A nanobody against a DUF3846 domain-containing protein

The target was a DUF3846 domain-containing protein from the Bacillus cereus group.

Target sequence: MVLMSDTINVLHLEVEKEFIEKEVAKTDLHTLVGGDLKANNLTDTIVLWSNLNAAVLDLRPNVALVSQGNIYEYVRGNIFFTSVDEESGAAKSISEEEIEWILSKYKMTLNVNDTIAKTLVLN

Starting nanobody, numbered sequentially rather than by an antibody scheme: DVQLVESGGGLVQPGGSLRLSCAASESNFRFSVLAWYRQGPGEQRELVAVIQYDGSADYADSVKGRFTISRDNAKNMVYLLMSNLRPEDTAVYYCNRVFGGPWGQGTQVTVSS

Here is the predicted structure of the unmutated complex.
């Protein structure tokens, strides 16, 4: 069949930047976070990918994950989102519907000292 | 890569109203968190209002209840409706992305009796 680089569409979020859609070769996904990948399953089909070694590397906070009014994880460093192939567990292109879901859960608030907090409010 | 262009400023009496507009490029607008800032004579630029993708907004205390920020993602537009204007609202108003970008020329609002 075709012997071309296998690319997927991802939603990328760098520390202190806005979302951007990117086409990225699957073999280069790790470069988006600067190292080995860590998965956070947000839904049955949506995965948040971050740097597995973010705490050891002391990467800056990016987004807090909130469930039932409680922060259960502070995600550090640059991140990206993909869909997942449920059979293989492999990343695949994020769909438009999945992007809209992420945006509906994403909040940015301006704190007292003009500091911006980023959260994903999942439940 | 595209500059934000402000418009809608003018001279208005205290208690009056104006609507400012901010036109942005077509790309990446849906993901942008946008804000209005203002800079009065001899002052530093200050944040006035911020609006997220979903239309949720936040305001500086000095303008709460008088100003309303809104966005139209289909048209790549952000608006600032200013009501019950006061002389201290006199400033050049700027639109920008919260995480930076080049500043436009701004639009002058003058509130004078």
């Amino acid at each position: 069949m075709v012997l071309m680089s296998d690319t997927i569409n991802v939603l990328h979020l760098e520390v202190e930047k806005e979302f951007i859609e990117k086409e990225v070769a699957k073999t280069d996904l790790h470069t988006l976070v600067g190292g080995d990948l860590k998965a956070n399953n947000l839904t049955d089909t949506i995965v948040l990918w971050s740097n597995l070694n973010a705490a050891v590397l002391d990467l800056r906070p990016n987004v807090a994950l909130v469930s039932q009014g409680n922060i259960y994880e502070y995600v550090r460093g640059n991140i990206f989102f993909t869909s997942v192939d449920e059979e293989s567990g492999a990343a695949k292109s994020i769909s438009e519907e999945e992007i809209e879901w992420i945006l509906s859960k994403y909040k940015m608030t301006l704190n007292v000292n003009d500091t911006i907090a980023k959260t994903l409010v999942l439940n | 890569d595209v500059q934000l262009v402000e418009s809608g400023g003018g001279l208005v009496q205290p208690g009056g109203s104006l609507r400012l507009s901010c036109a942005a490029s077509e790309s990446n607008f849906r993901f942008s968190v946008l804000a209005w800032y203002r800079q009065g004579p001899g002052e530093q630029r200050e944040l006035v209002a911020v609006i997220q993708y979903d239309g949720s907004a936040d305001y500086a205390d000095s303008v709460k209840g008088r100003f309303t920020i809104s966005r139209d993602n289909a048209k790549n537009m952000v608006y600032l409706l200013m009501s019950n204007l006061r002389p201290e609202d006199t400033a050049v108003y700027y639109c920008n992305r919260v995480f930076g970008g080049p500043w436009g020329q701004g639009t002058q609002v003058t509130v004078s009796s």

Every structure and every statement about binding here came from computation, and none from experiment.

Introduced into the binder together, Arg30Pro and Asp58Met lowered the predicted affinity. Arg30, in CDR1, had formed salt bridges with the target's helical Glu96 and Glu100, which proline cannot do, while Asp58 in CDR2 had only grazed target Leu110. The variant could not be placed reliably, and the starting sequence remained the working design.

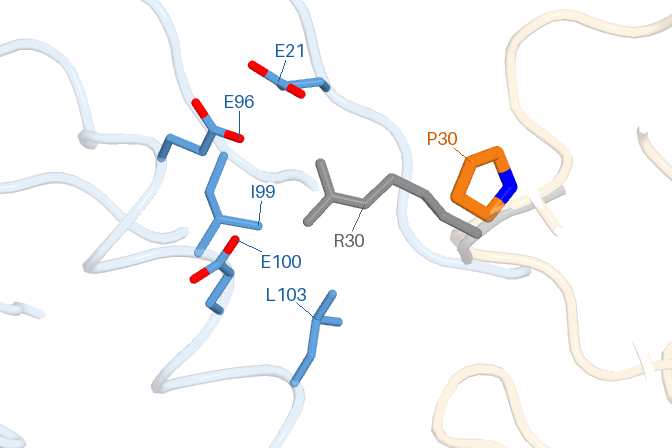
Arg30Pro near target Glu96 and Glu100, with the old side chain gray, the new one orange and target residues blue. Throughout, dashed lines are the polar contacts of just the one model drawn; only those that persist from model to model count as bonds in the text.

Ser32Ile with Phe99Asp was evaluated next, and the computed call was neutral. Ser32 gave up a hydrogen bond to target Glu18. In CDR3, Phe99 had lain against the target's Glu16 to Glu18 loop, Met108, Ile116 and Lys118, whereas aspartate kept only Met108. The contacts did not explain why these losses cost so little, and neither swap was kept.

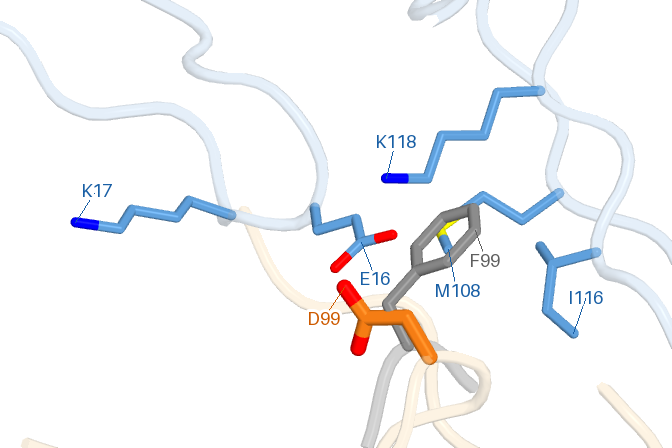
Phe99Asp among target Glu16, Lys17, Met108 and Lys118, with the old binder laid onto the new pose.

In the variant carrying Arg30Met and Arg97Tyr, predicted binding was greatly diminished. No dependable pose emerged. Methionine lacks the charge that had paired Arg30 with the target's glutamates, a plausible cause, but the binder also lost Arg97, which had been at the edge of target Glu18.

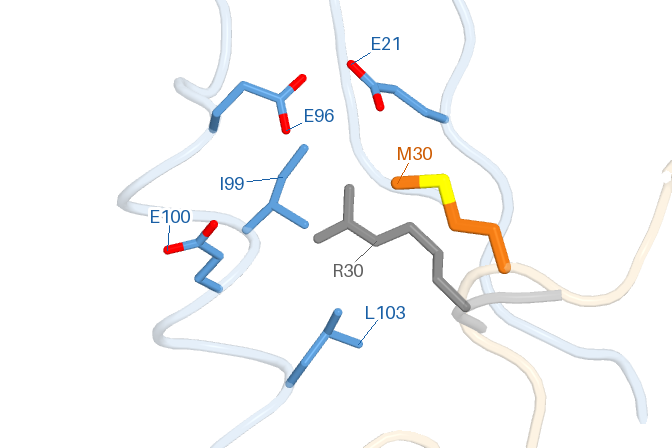
Arg30Met beside target Glu21, Glu96 and Glu100.

On swapping in Arg30Lys and Asp58Gln, modelled binding stayed put. Lysine formed salt bridges with target Glu21 and Glu96, and Gln58 hydrogen-bonded to the target backbone at Met108 and Leu110. This suggested that either positive side chain could serve the acidic patch. The working design was unchanged.

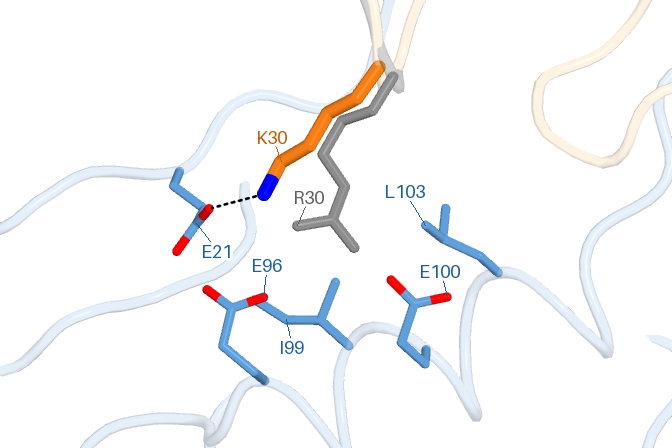
Arg30Lys with target Glu21, Glu96 and Glu100.

Given Gln52Ile and Phe99Lys, the binder was expected to bind worse. Gln52, in CDR2, had hydrogen-bonded to the backbone of target Met108, which an isoleucine side chain cannot do, and lysine replaced a broad aromatic contact with a flexible, charged chain. With the pose uncertain, neither swap could be singled out.

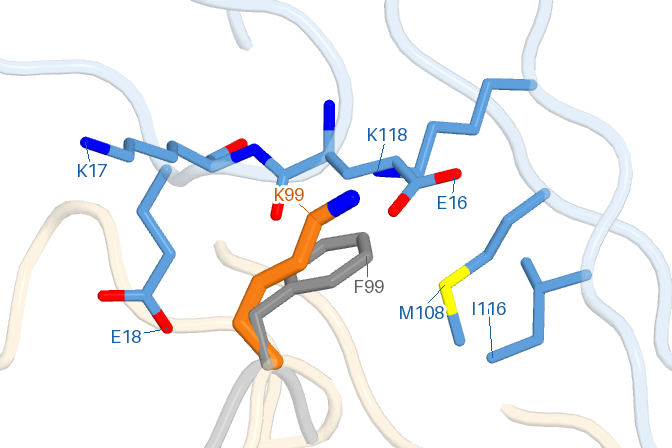
Phe99Lys near target Glu18, Met108, Ile116 and Lys118.

With Tyr53Arg and Asp54Phe, the binder was predicted to bind less avidly. Tyr53 had hydrogen-bonded to target Glu100 and rested against Leu103, while its neighbor Asp54 had paired with target Lys107. No convincing pose was found, perhaps because CDR2 lost both that ring and that salt bridge.

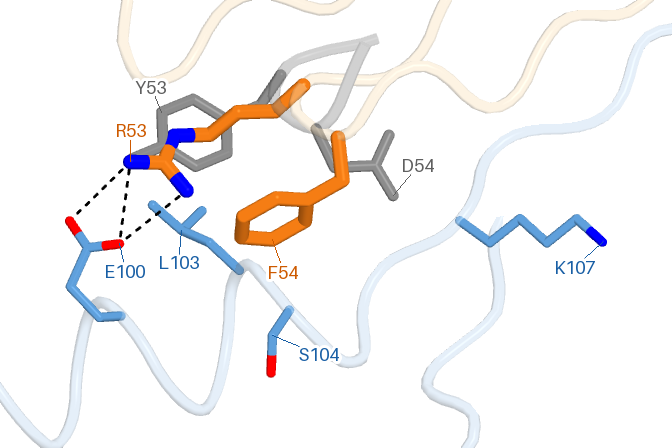
Tyr53Arg and Asp54Phe facing target Glu100, Leu103 and Lys107.

Introducing Phe31Asp and Asp58Arg severely compromised the computed affinity. Phe31 had nestled among target Leu11, Phe19, Glu21, Ile99 and Leu103. A carboxylate would be expected to suit this largely greasy site poorly, although the variant had no trustworthy pose and Arg58 may have contributed. The starting sequence still stood.

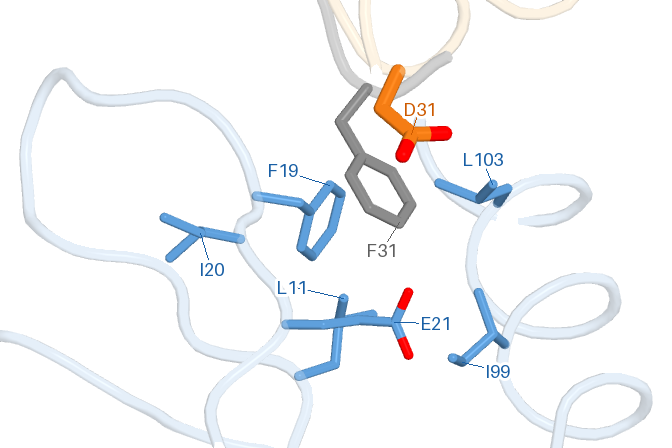
Phe31Asp among target Leu11, Phe19, Ile99 and Leu103, with the variant laid onto the earlier pose.

Ser32Leu and Phe99Asn were evaluated together, and the prediction was favorable. Leu32 leaned against target Glu18 in place of serine's hydrogen bond. Asn99 surrendered most of the ring's contacts but hydrogen-bonded to target Glu18 and Lys118, so a neutral polar group seemed to suit these charged surroundings. Both swaps entered the working design.

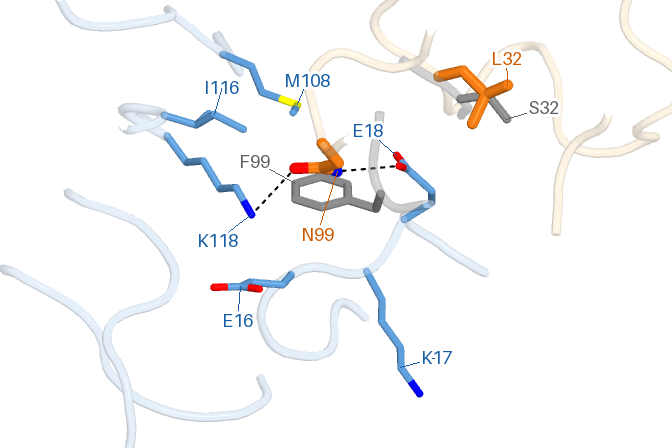
Ser32Leu and Phe99Asn with target Glu18, Met108 and Lys118.

In the variant adding Val33Phe and Asn99Tyr, predicted binding was enhanced. Val33 had touched only target Met108, whereas phenylalanine also reached Leu13, Glu18, Phe19 and Tyr106 and made a backbone hydrogen bond with Glu18, apparently filling underused hydrophobic space. Tyr99 kept a hydrogen bond to target Lys118 while laying a ring against Glu16, Lys17 and Met108. The credit could not be divided, and both were carried forward.

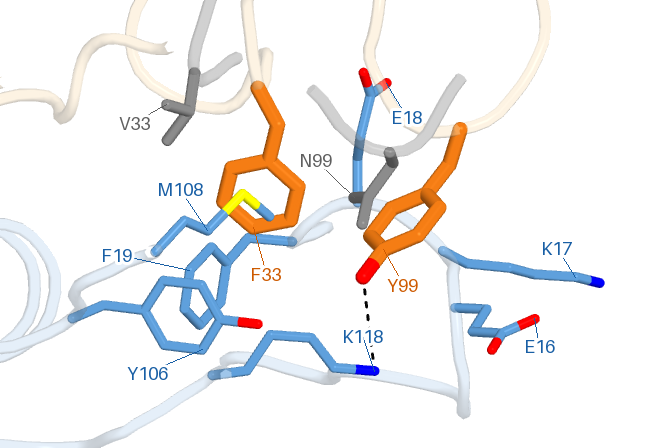
Val33Phe and Asn99Tyr with target Phe19, Tyr106, Met108 and Lys118.

After Arg30Tyr and Phe31Ile, modelled binding went down sharply. The pose shifted, with Tyr30 taking over the hydrophobic site that Phe31 had filled and Ile31 left against target Glu18. Arginine's salt bridges vanished, and the binder's Phe33 lost target Glu18 and Phe19. Refilling the site with another ring apparently could not compensate, and the pair was dropped.

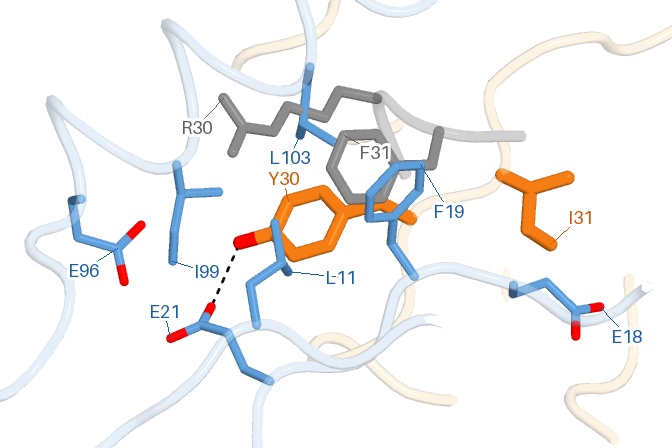
Arg30Tyr and Phe31Ile near target Leu11, Glu18, Phe19 and Glu96, with the old binder laid onto the new pose.

Given Gln52Asn alone, the binder was expected to bind far better. Asparagine, one methylene shorter, kept the same contacts with target Lys107 and Met108, including the hydrogen bond to the latter's backbone. Elsewhere, the binder's Val50 and Val98 gained target Ile116 and its Tyr99 settled against Lys118, while a few other contacts lapsed. The shorter amide may have let the binder seat more snugly against the target's strands. This became the working design.

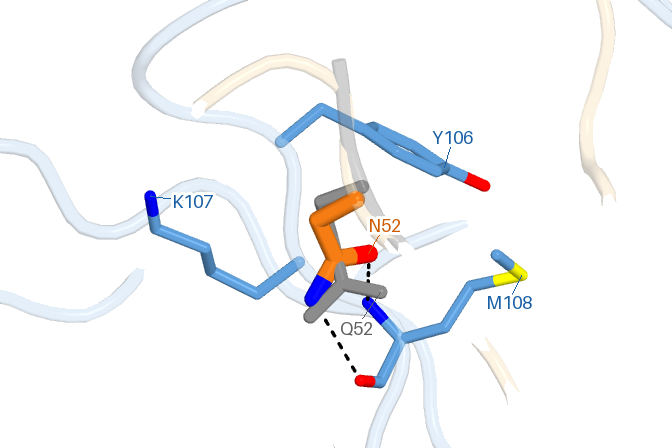
Gln52Asn alongside target Tyr106, Lys107 and Met108.

With Ile51Val, the binder was predicted to bind much as before. Both side chains merely brushed target Met108, so trimming this CDR2 residue probably mattered little, even though neighboring Val50 lost target Ile116. Isoleucine was retained.

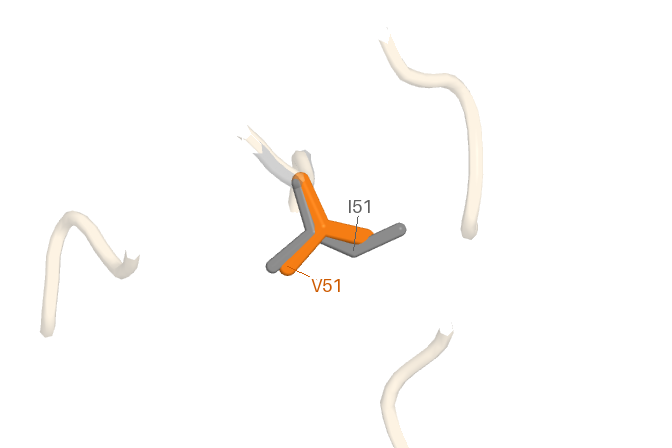
Ile51Val, with no target residue close enough to be drawn.

Introduced together, Asn52Gln and Tyr99Phe gave a much poorer predicted affinity. Gln52 made the same contacts as asparagine, but the binder's Val50 lost target Ile116 and its Phe33 lost Leu13. Phe99, lacking the hydroxyl, could no longer hydrogen-bond to target Lys118. Since position 52 alone had already made a large difference, the hydroxyl's worth remained unclear. Both reversions were discarded.

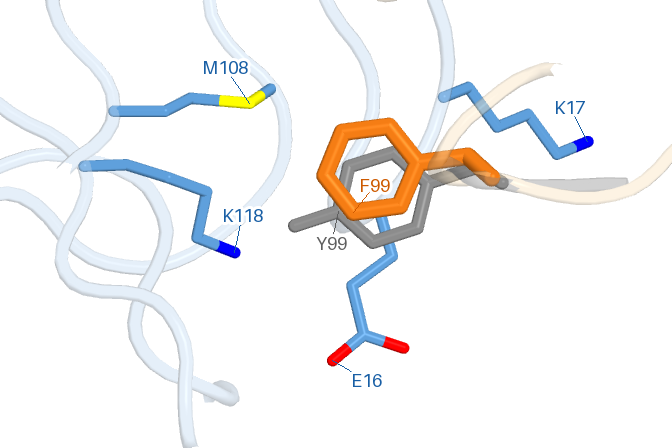
Tyr99Phe with target Glu16, Lys17, Met108 and Lys118.

Tyr53Lys with Val98Ile was evaluated, and the computed call was strongly unfavorable. Lys53 formed a salt bridge with target Glu100 and still touched Leu103, while Ile98 met target Met108 and Ile116 just as valine had. However, the binder's Phe33 lost target Leu13 and Glu18, and its Asn52 no longer pressed against Met108. Either the missing ring or the extra bulk in CDR3 may have unsettled the fit, and neither swap was adopted.

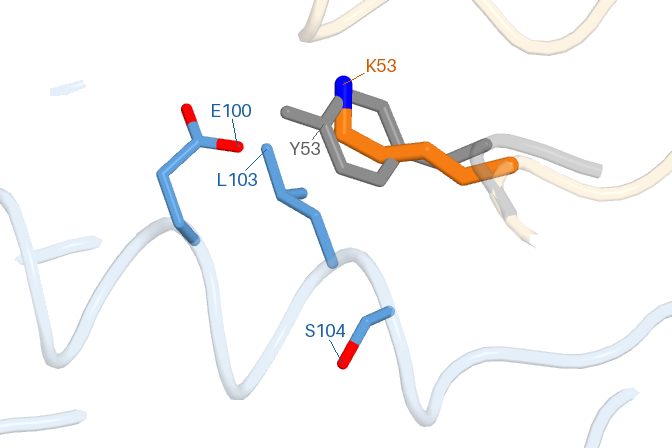
Tyr53Lys near target Glu100, Leu103 and Ser104.

In the Tyr53Phe variant, predicted binding was preserved. The hydrogen bond to target Glu100 disappeared, but the ring lay against Phe19, Leu103 and Tyr106, while the binder's Arg30 let go of target Glu21 and Leu103. Taken with the arginine and lysine variants, this suggested that the ring at position 53 mattered more than a polar link to Glu100. Tyrosine stayed.

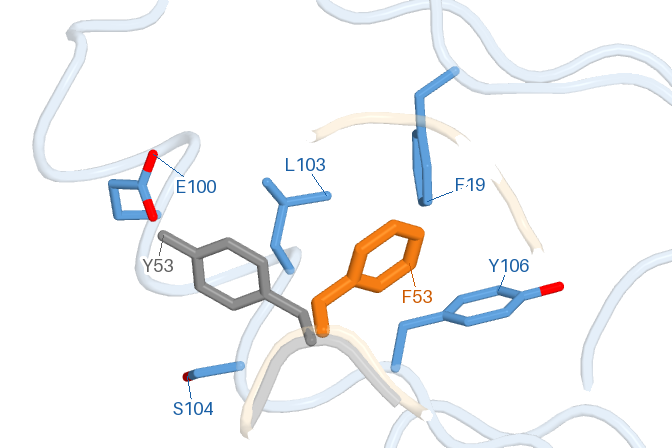
Tyr53Phe among target Phe19, Glu100, Leu103 and Tyr106.

After Leu32Glu, modelled binding went down. Leucine had by then only skimmed target Glu18, but glutamate put a negative charge close to it, and the binder's Arg97 lost its salt bridge to that residue. Repulsion was the likely cause, and leucine was kept.

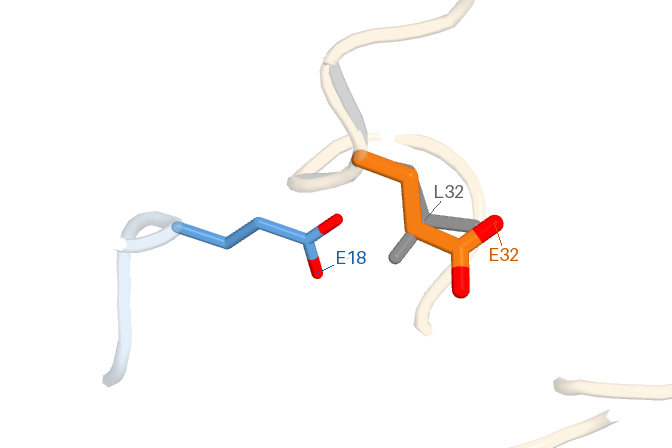
Leu32Glu next to target Glu18.

The best design overall carried Ser32Leu, Val33Phe, Gln52Asn and Phe99Tyr. It had a confidently modelled interface and was predicted to bind far better than the starting nanobody.

Final sequence: DVQLVESGGGLVQPGGSLRLSCAASESNFRFLFLAWYRQGPGEQRELVAVINYDGSADYADSVKGRFTISRDNAKNMVYLLMSNLRPEDTAVYYCNRVYGGPWGQGTQVTVSS

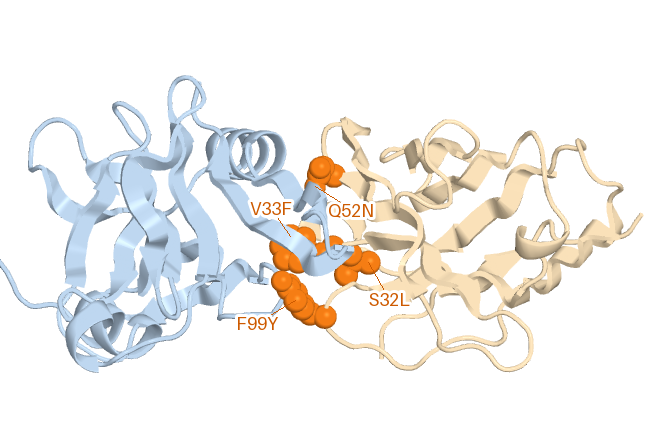
The final complex, with the target pale blue, the binder pale orange and the side chains that differ from the start as orange spheres.

For this target, the predictions favored a positive side chain at binder position 30, facing target Glu21, Glu96 and Glu100, and phenylalanines at 31 and 33 to fill the hydrophobic surface around target Phe19. In CDR2 they favored asparagine at 52 against the backbone of target Met108, the clearest single gain, and an aromatic ring at 53 beside target Leu103. The best design also paired Asp54 with target Lys107 and Arg97 with target Glu18, and set Val50 and Val98 against target Ile116, although none of these was tested alone. At 99, the favored variants offered a neutral hydrogen-bonding side chain to target Lys118.

The predictions argued against an acid at binder position 32, next to target Glu18, and against the longer glutamine at 52. On the less direct evidence of paired swaps, they also discouraged removing the charge at 30 or the rings at 31 and 53.